# Designing a minibinder against a ferredoxin

The target is ferredoxin from Halobacteriovoraceae bacterium.

Target sequence: MQKEKRDVKQHLFICGNIKEQGECCGAKNSPQLVAELKKKLKENKLYQEIKVSRSSCLGPCSQGISAVHFPSNELFTHIKADDVDELYELLVNRMALNVDSEDS

Starting binder sequence: GYEREARRRLRRLRRLLRRIARKLPKSSRVYRRARRLVRFQEKNFNKFSKKVIVTMARKQIKHIEQMIKELQ

The predicted pose of the binder on its target:
């Protein structure tokens, strides 16, 4: 096993879990949200700095779509599938302030 | 387009940094923070789309203006 640091400044993991019954983020159209965010990041030449990935369950499926953000380690809940522009702006604003690398 | 706006926003960021320099030494935490934001935009001005540059600059200008307000 080898370790190395990634040259990625932010990574958003959005729950895309699908359950046959009960509450899941995939049934709330989180895969489309991931695809749209990825498209916006690529169109704006941000994909080398900011990654968005679909994940399995992150826990709180009953609270809307959930996501975990790194490096902040924040849990986002109550995300709606049409929050693409809000999430995108949040990621860009985080990069603009360089919060996680400057203010330590 | 965004090219003209991006250049205007970068000029405003530079002016704000000079305004801070008149009030505080360059060793101050506030000056160093503002300088890091301006340097980030300068380094990345040609790296991202100009729409992104404008979006980031708006956030940075607001942040710097808030820091200046807190000095008063």
């Amino acid at each position: 096993m080898q370790k190395e640091k990634r040259d990625v400044k932010q990574h958003l993991f959005i729950c895309g879990n699908i359950k046959e019954q009960g509450e899941c983020c995939g049934a709330k159209n989180s895969p489309q949200l991931v695809a749209e965010l990825k498209k916006k990041l690529k169109e704006n030449k941000l994909y080398q700095e900011i990654k968005v990935s679909r994940s399995s369950c992150l826990g709180p499926c009953s609270q809307g779509i959930s996501a975990v953000h790194f490096p902040s380690n924040e849990l986002f809940t109550h995300i709606k599938a049409d929050d693409v522009d809000e999430l995108y702006e949040l990621l860009v604003n985080r990069m603009a302030l360089n919060v996680d690398s400057e203010d330590s | 387009g965004y090219e003209r706006e991006a250049r205007r926003r970068l000029r405003r960021l530079r002016r704000l940094l000079r305004r801070i320099a008149r009030k505080l030494p360059k060793s101050s935490r506030v000056y160093r923070r503002a300088r890091r934001l301006v340097r980030f935009q300068e380094k990345n001005f040609n790296k991202f789309s100009k729409k992104v540059i404008v979006t980031m600059a708006r956030k940075q200008i607001k942040h710097i203006e808030q820091m200046i307000k807190e000095l008063q």

All structures and binding effects here are computed predictions, not measurements.

## 1. L37K and Q60V

Binder L37 packs against target L97, while binder Q60 touches target A96 and hydrogen-bonds to its backbone. Are L37K and Q60V positive, negative or neutral for affinity?

Result: Negative, by prediction. K37 adds contact with target V99 and a salt bridge to target D100, but valine cannot make Q60's hydrogen bond, and binder R33 loses its own to the target L97 backbone. These losses may outweigh the gains.

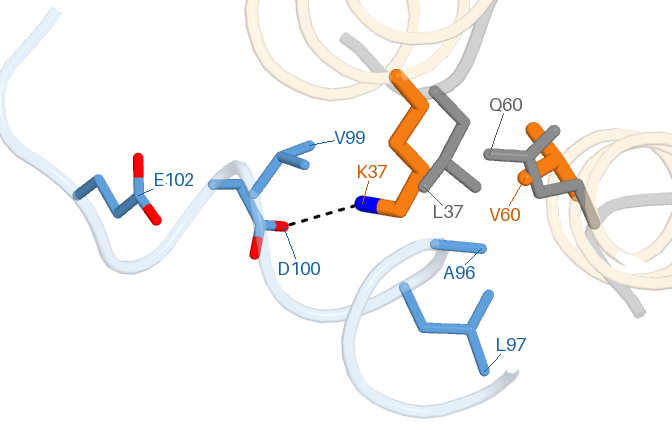
L37K and Q60V near target A96, L97, V99 and D100, with old side chains gray, new ones orange and target residues blue. These views use one predicted model apiece and draw its polar contacts as dashes; the discussion ignores those that don't recur across predictions.

## 2. L37N, K59M and Q60Y

The binder's L37 meets target L97, its K59 meets target N93 and L97, and its Q60 bonds to target A96. Could L37N, K59M and Q60Y weaken the interaction?

Result: Yes, they likely weaken it greatly. No reliable binding arrangement emerges. Polar asparagine may suit a leucine neighbor poorly, but no substitution can be singled out.

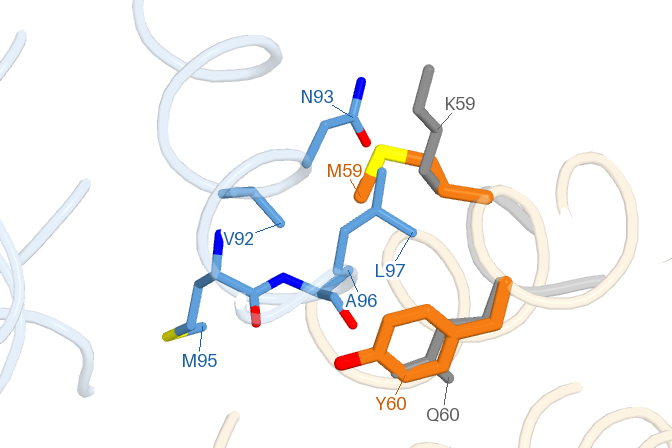
K59M and Q60Y overlaid on the earlier pose, near target N93, A96 and L97.

## 3. V52K and Q60N

Binder V52, in helix 3, rests against target N44 and L46, and binder Q60 bonds to target A96. Do V52K and Q60N strengthen or weaken the binder's grip?

Result: They are predicted to weaken it sharply, leaving its placement uncertain. Lysine may crowd position 52, and asparagine may be too short for glutamine's bond.

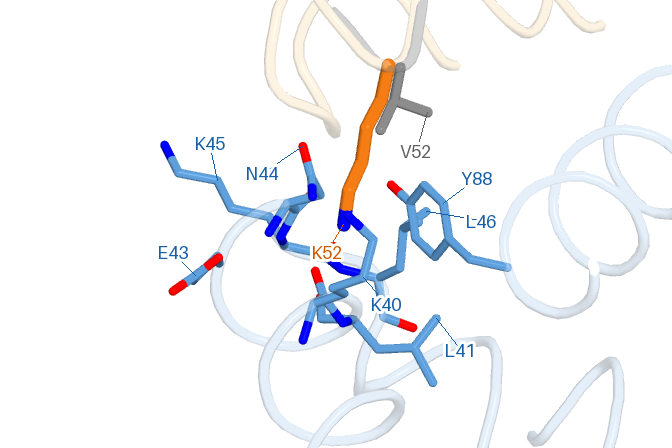
V52K overlaid on the earlier pose, near target N44, L46 and Y88.

## 4. L37I and M56I

Binder L37 touches target L97, and binder M56 lies against target M95 and A96. Do L37I and M56I reduce binding?

Result: Yes, predicted binding falls, and the model cannot place the binder confidently. Isoleucine is still hydrophobic, but branching next to the backbone may spoil either fit.

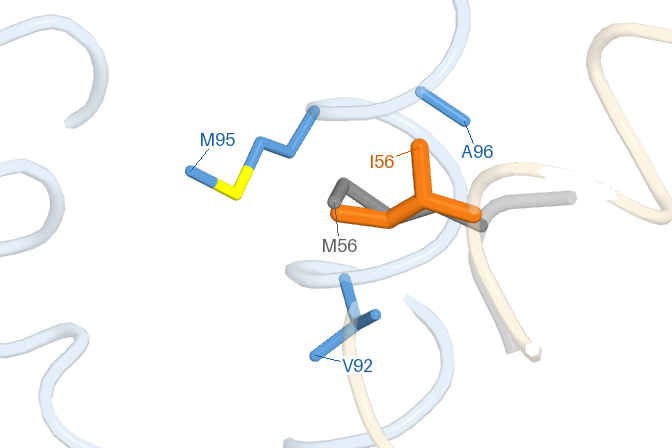
M56I beside target V92, M95 and A96.

## 5. L24Y and L37M

Binder L24 sits in a loop without steady target contact, while binder L37, in helix 2, touches target L97. Is the effect of L24Y and L37M on affinity positive, negative or neutral?

Result: Positive, most likely, and both are carried forward. M37 reaches target V99 as well as L97, while Y24 stays off the interface. Flexible methionine plausibly covers this hydrophobic patch better, though its effect is not isolated.

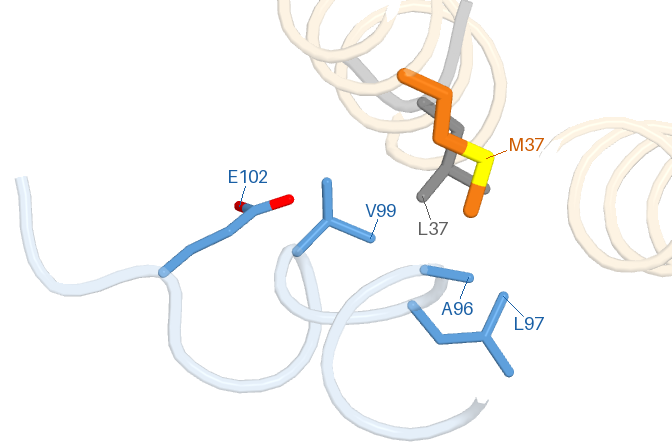
L37M near target A96, L97 and V99.

## 6. R33F, R36M and K59L

Binder R33 and R36 both touch target V99 and form salt bridges with target D100 and E102, respectively. Binder K59 meets target N93 and L97. Could R33F, R36M and K59L weaken the interaction?

Result: Yes, a large loss is predicted, with no dependable model of the complex. Removing positive charges probably costs the binder its match to this acidic stretch.

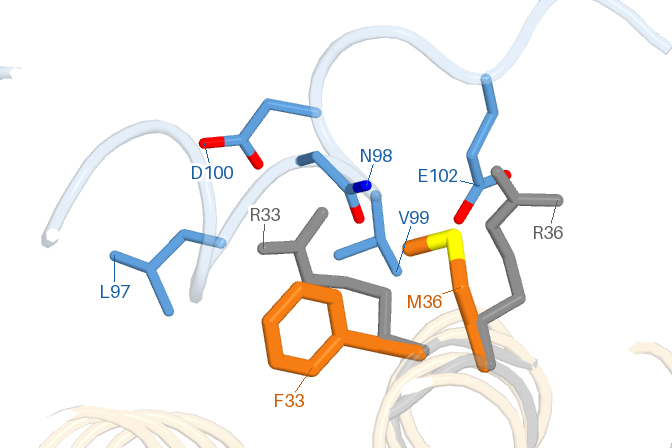
R33F and R36M overlaid on the earlier pose, near target V99, D100 and E102.

## 7. K23L and Q60L

Binder K23, in helix 1, has no lasting target contact, while binder Q60 bonds to the target A96 backbone. Do K23L and Q60L tighten or loosen the grip?

Result: They loosen it considerably in the prediction. L60 only grazes target A96 and L97. Binder T55 gains contact with target V92, but binder R36 loses target E102, and binder S49 loses its backbone bond to target N44. Leucine's inability to hydrogen-bond is a plausible cause, though K23L may contribute.

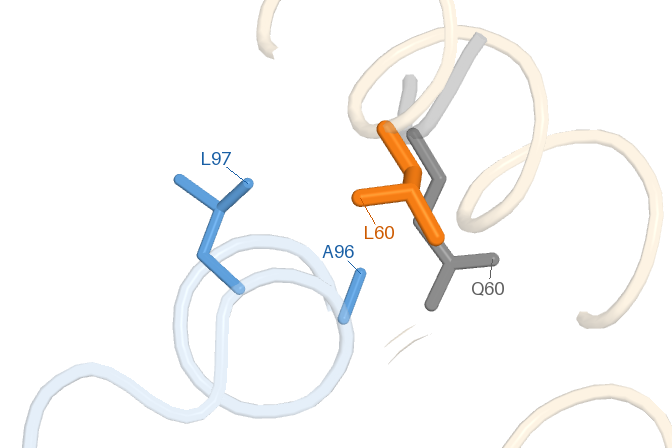
Q60L beside target A96 and L97.

## 8. R29N, V52Y and K59W

The binder's R29 brushes target D100, its V52 meets target N44 and L46, and its K59 meets target N93 and L97. Do R29N, V52Y and K59W reduce binding?

Result: Yes, computed binding drops steeply, and the binder's position is unresolved. The large aromatic rings may not fit between helix 3 and the target.

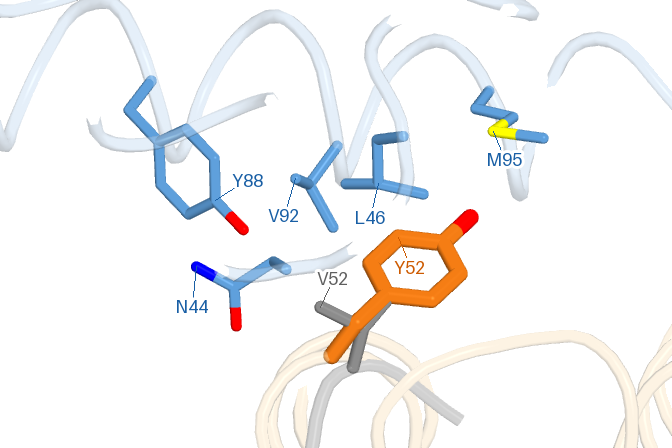
V52Y near target N44, L46, Y88 and V92.

## 9. R36E, M56L and K59E

Binder R36 touches target V99 and pairs with target E102. Binder M56 meets target M95 and A96, and binder K59 meets target N93 and L97. Are R36E, M56L and K59E positive, negative or neutral for affinity?

Result: Strongly negative, by prediction. The binder shifts: E36 loses target E102, E59 loses target L97, and binder S49 loses packing and its backbone bond with target N44. L56 gains target V92 and binder F40 gains target V99, but reversing charges near an acidic surface probably costs more.

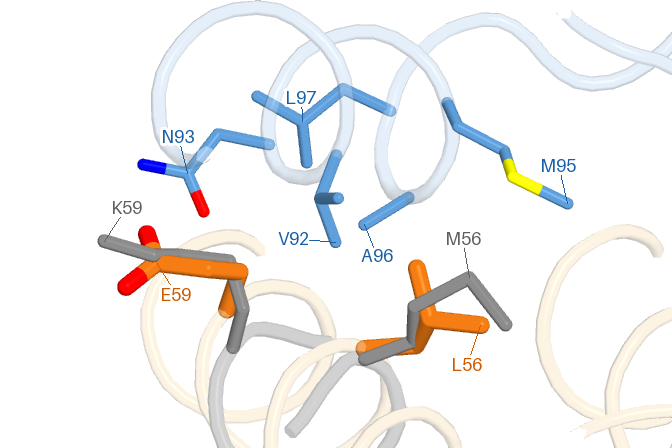
M56L and K59E near target V92, N93, M95, A96 and L97.

## 10. R22K and F48H

Binder R22 has no steady target contact, while binder F48, in a loop, packs against target L46, E49 and M95. Could R22K and F48H weaken the interaction?

Result: Unlikely; they are predicted to strengthen it, and both are kept. K22 stays off the interface. H48 still packs against target L46 and M95 and adds a hydrogen bond to the target K45 backbone, suggesting that a polar ring suits this loop. Binder R36 trades target E102 for D100, binder F40 gains target V99, and binder K47 loses its salt bridge to target E49.

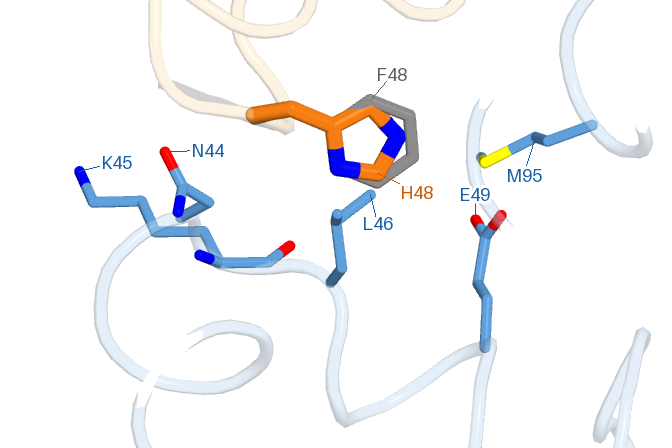
F48H near target K45, L46, E49 and M95.

## 11. R32V and K47G

Binder R32 makes no steady target contact, and binder K47 only skims target K45 and E49. Do R32V and K47G strengthen or weaken the grip?

Result: They are expected to weaken it greatly, and no convincing complex is modelled. The contacts do not explain this; glycine might loosen the loop carrying binder H48 and S49.

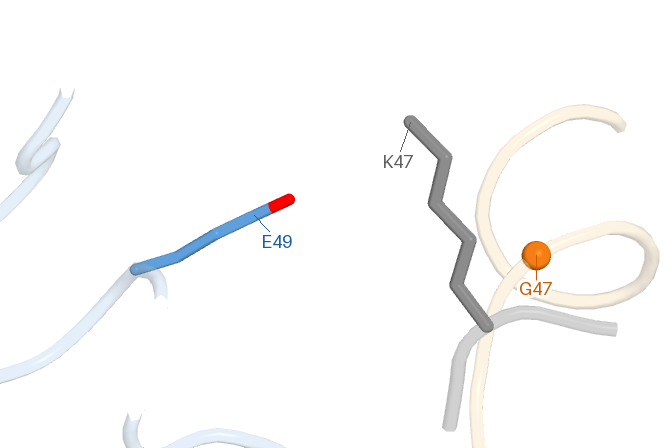
K47G overlaid on the earlier pose, near target E49.

## 12. M37V and S49V

Binder M37 spans target L97 and V99, and binder S49 hydrogen-bonds to target N44 through both backbone and side chain. Do M37V and S49V reduce binding?

Result: Yes, severely in the prediction, with no trustworthy placement. Valine lacks both methionine's reach and serine's hydroxyl, and either loss could matter.

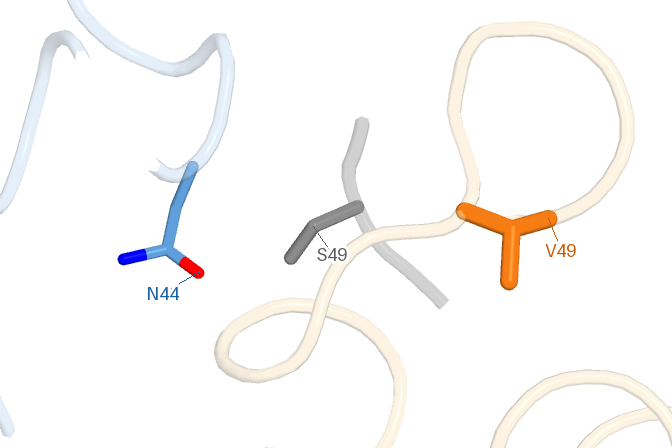
S49V overlaid on the earlier pose, beside target N44.

## 13. A21G and V52A

Binder A21 lies off the interface in helix 1, and binder V52 touches target N44 and L46. Is the effect of A21G and V52A on affinity positive, negative or neutral?

Result: Positive, most likely, and both join the best design so far. G21 makes no steady contact. A52 keeps only target L46, but binder T55 and M56 now reach target V92. A smaller residue may let helix 3 settle closer, consistent with the losses in variants carrying lysine or tyrosine here.

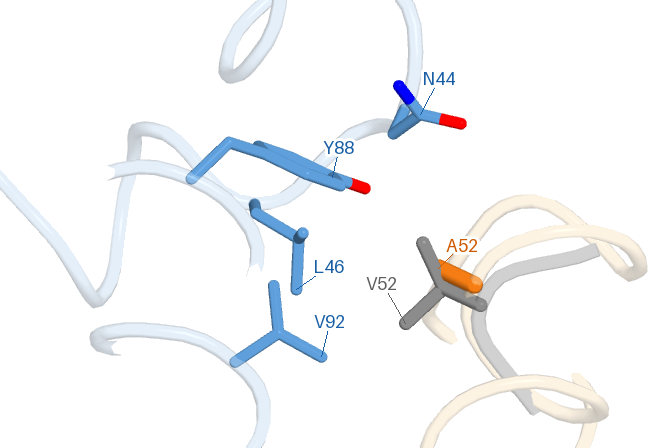
V52A near target N44, L46 and V92.

## 14. M37V and F40L

Binder M37 packs against target L97 and V99, and binder F40 against target M95 and V99. Could M37V and F40L weaken the interaction?

Result: Yes, they likely weaken it greatly. V37 just brushes target V99, L40 hardly reaches target M95, A96 and N98, and binder R33 loses its bond to the target L97 backbone. The smaller side chains probably leave the patch underfilled.

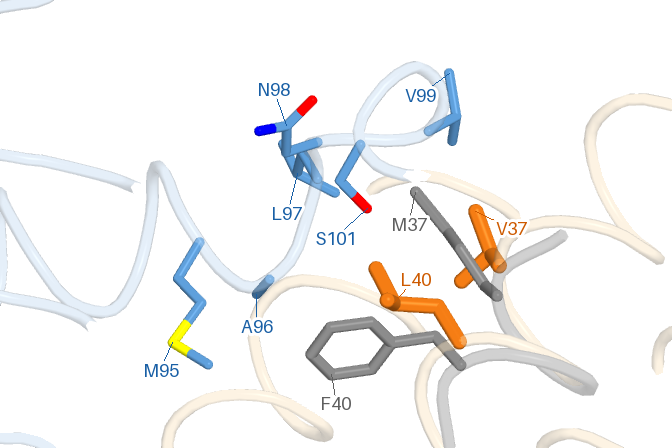
F40L and M37V near target M95, L97 and V99.

## 15. K59P and Q60M

Binder K59 rests on target N93 and L97, and binder Q60 bonds to target A96. Do K59P and Q60M tighten or loosen the grip?

Result: They are predicted to loosen it greatly. Both positions keep their packing, but Q60's hydrogen bond disappears. Binder R33 and M37 lose their hold on target L97, and binder R36 leaves target V99, although binder H48 gains a bond to target E49. Proline may also distort helix 3.

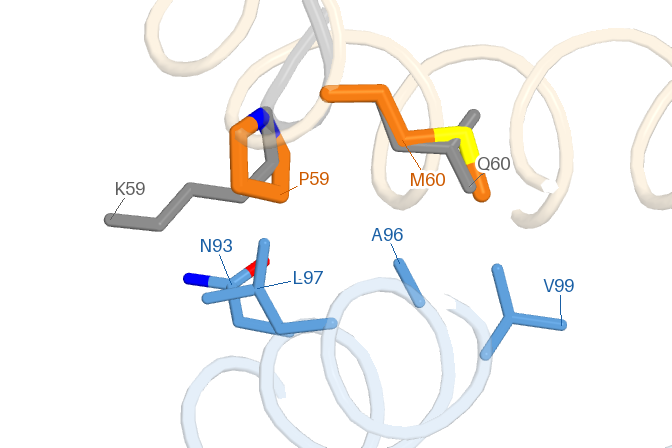
K59P and Q60M near target N93, A96 and L97.

## 16. R32Q, K62E and Q66K

Binder R32, in helix 2, and binder K62 and Q66, in helix 3, have no steady target contacts. Do R32Q, K62E and Q66K reduce binding?

Result: No, predicted binding increases, and all are kept. The new residues also stay off the interface, while binder R36 regains contact with target E102. Contacts explain little here; E62 and K66, one turn apart, might stabilize their helix.

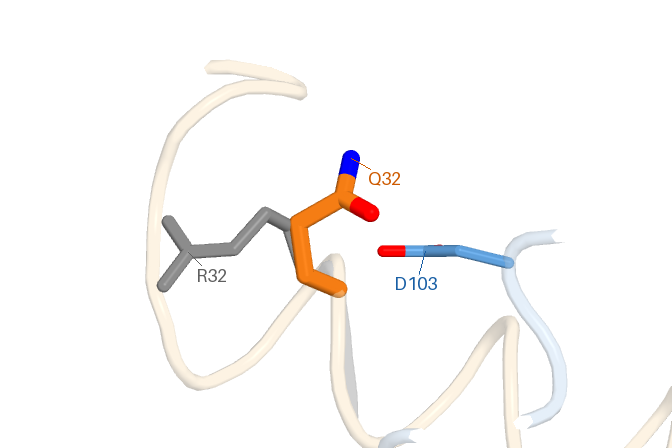
R32Q near target D103.

## The best design

Variant 16 is the best overall, with a confidently modelled interface and far better predicted binding than the start. It carries A21G, R22K, L24Y, R32Q, L37M, F48H, V52A, K62E and Q66K.

Final sequence: GYEREARRRLRRLRRLLRRIGKKYPKSSRVYQRARRMVRFQEKNFNKHSKKAIVTMARKQIEHIEKMIKELQ

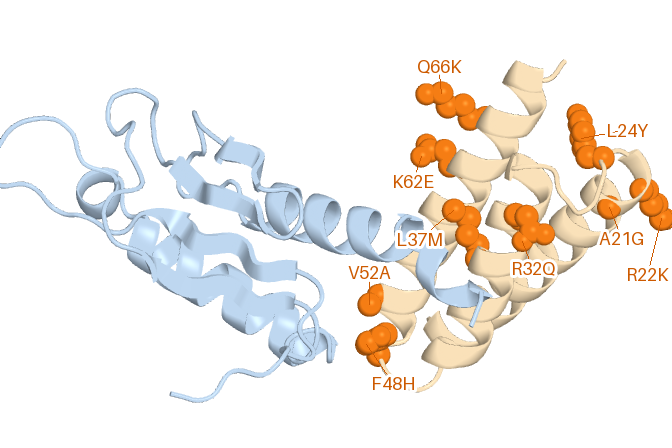
The final complex, with the target pale blue, the binder pale orange and side chains that differ from the start as orange spheres.

## What this target wants

The predictions favor covering target V92, M95, A96, L97 and V99 with flexible methionines at binder positions 37 and 56 and an aromatic ring at 40, flanked by binder T55, K59 and H63. Small alanine suits binder position 52, against target L46.

They also favor hydrogen bonds around that patch: binder Q60, R33 and H48 to the backbones of target A96, L97 and K45, respectively, and binder S49 to target N44. Positive binder R33, R36 and K43 complement acidic target D100, E102 and D103.

Because substitutions came in groups, individual effects remain inferences. On the binder, the predictions argue against bulk at 52, valine or isoleucine at 37, a smaller residue at 40, glycine at 47, lost positive charge at 33, 36 or 59, and replacing S49 or Q60.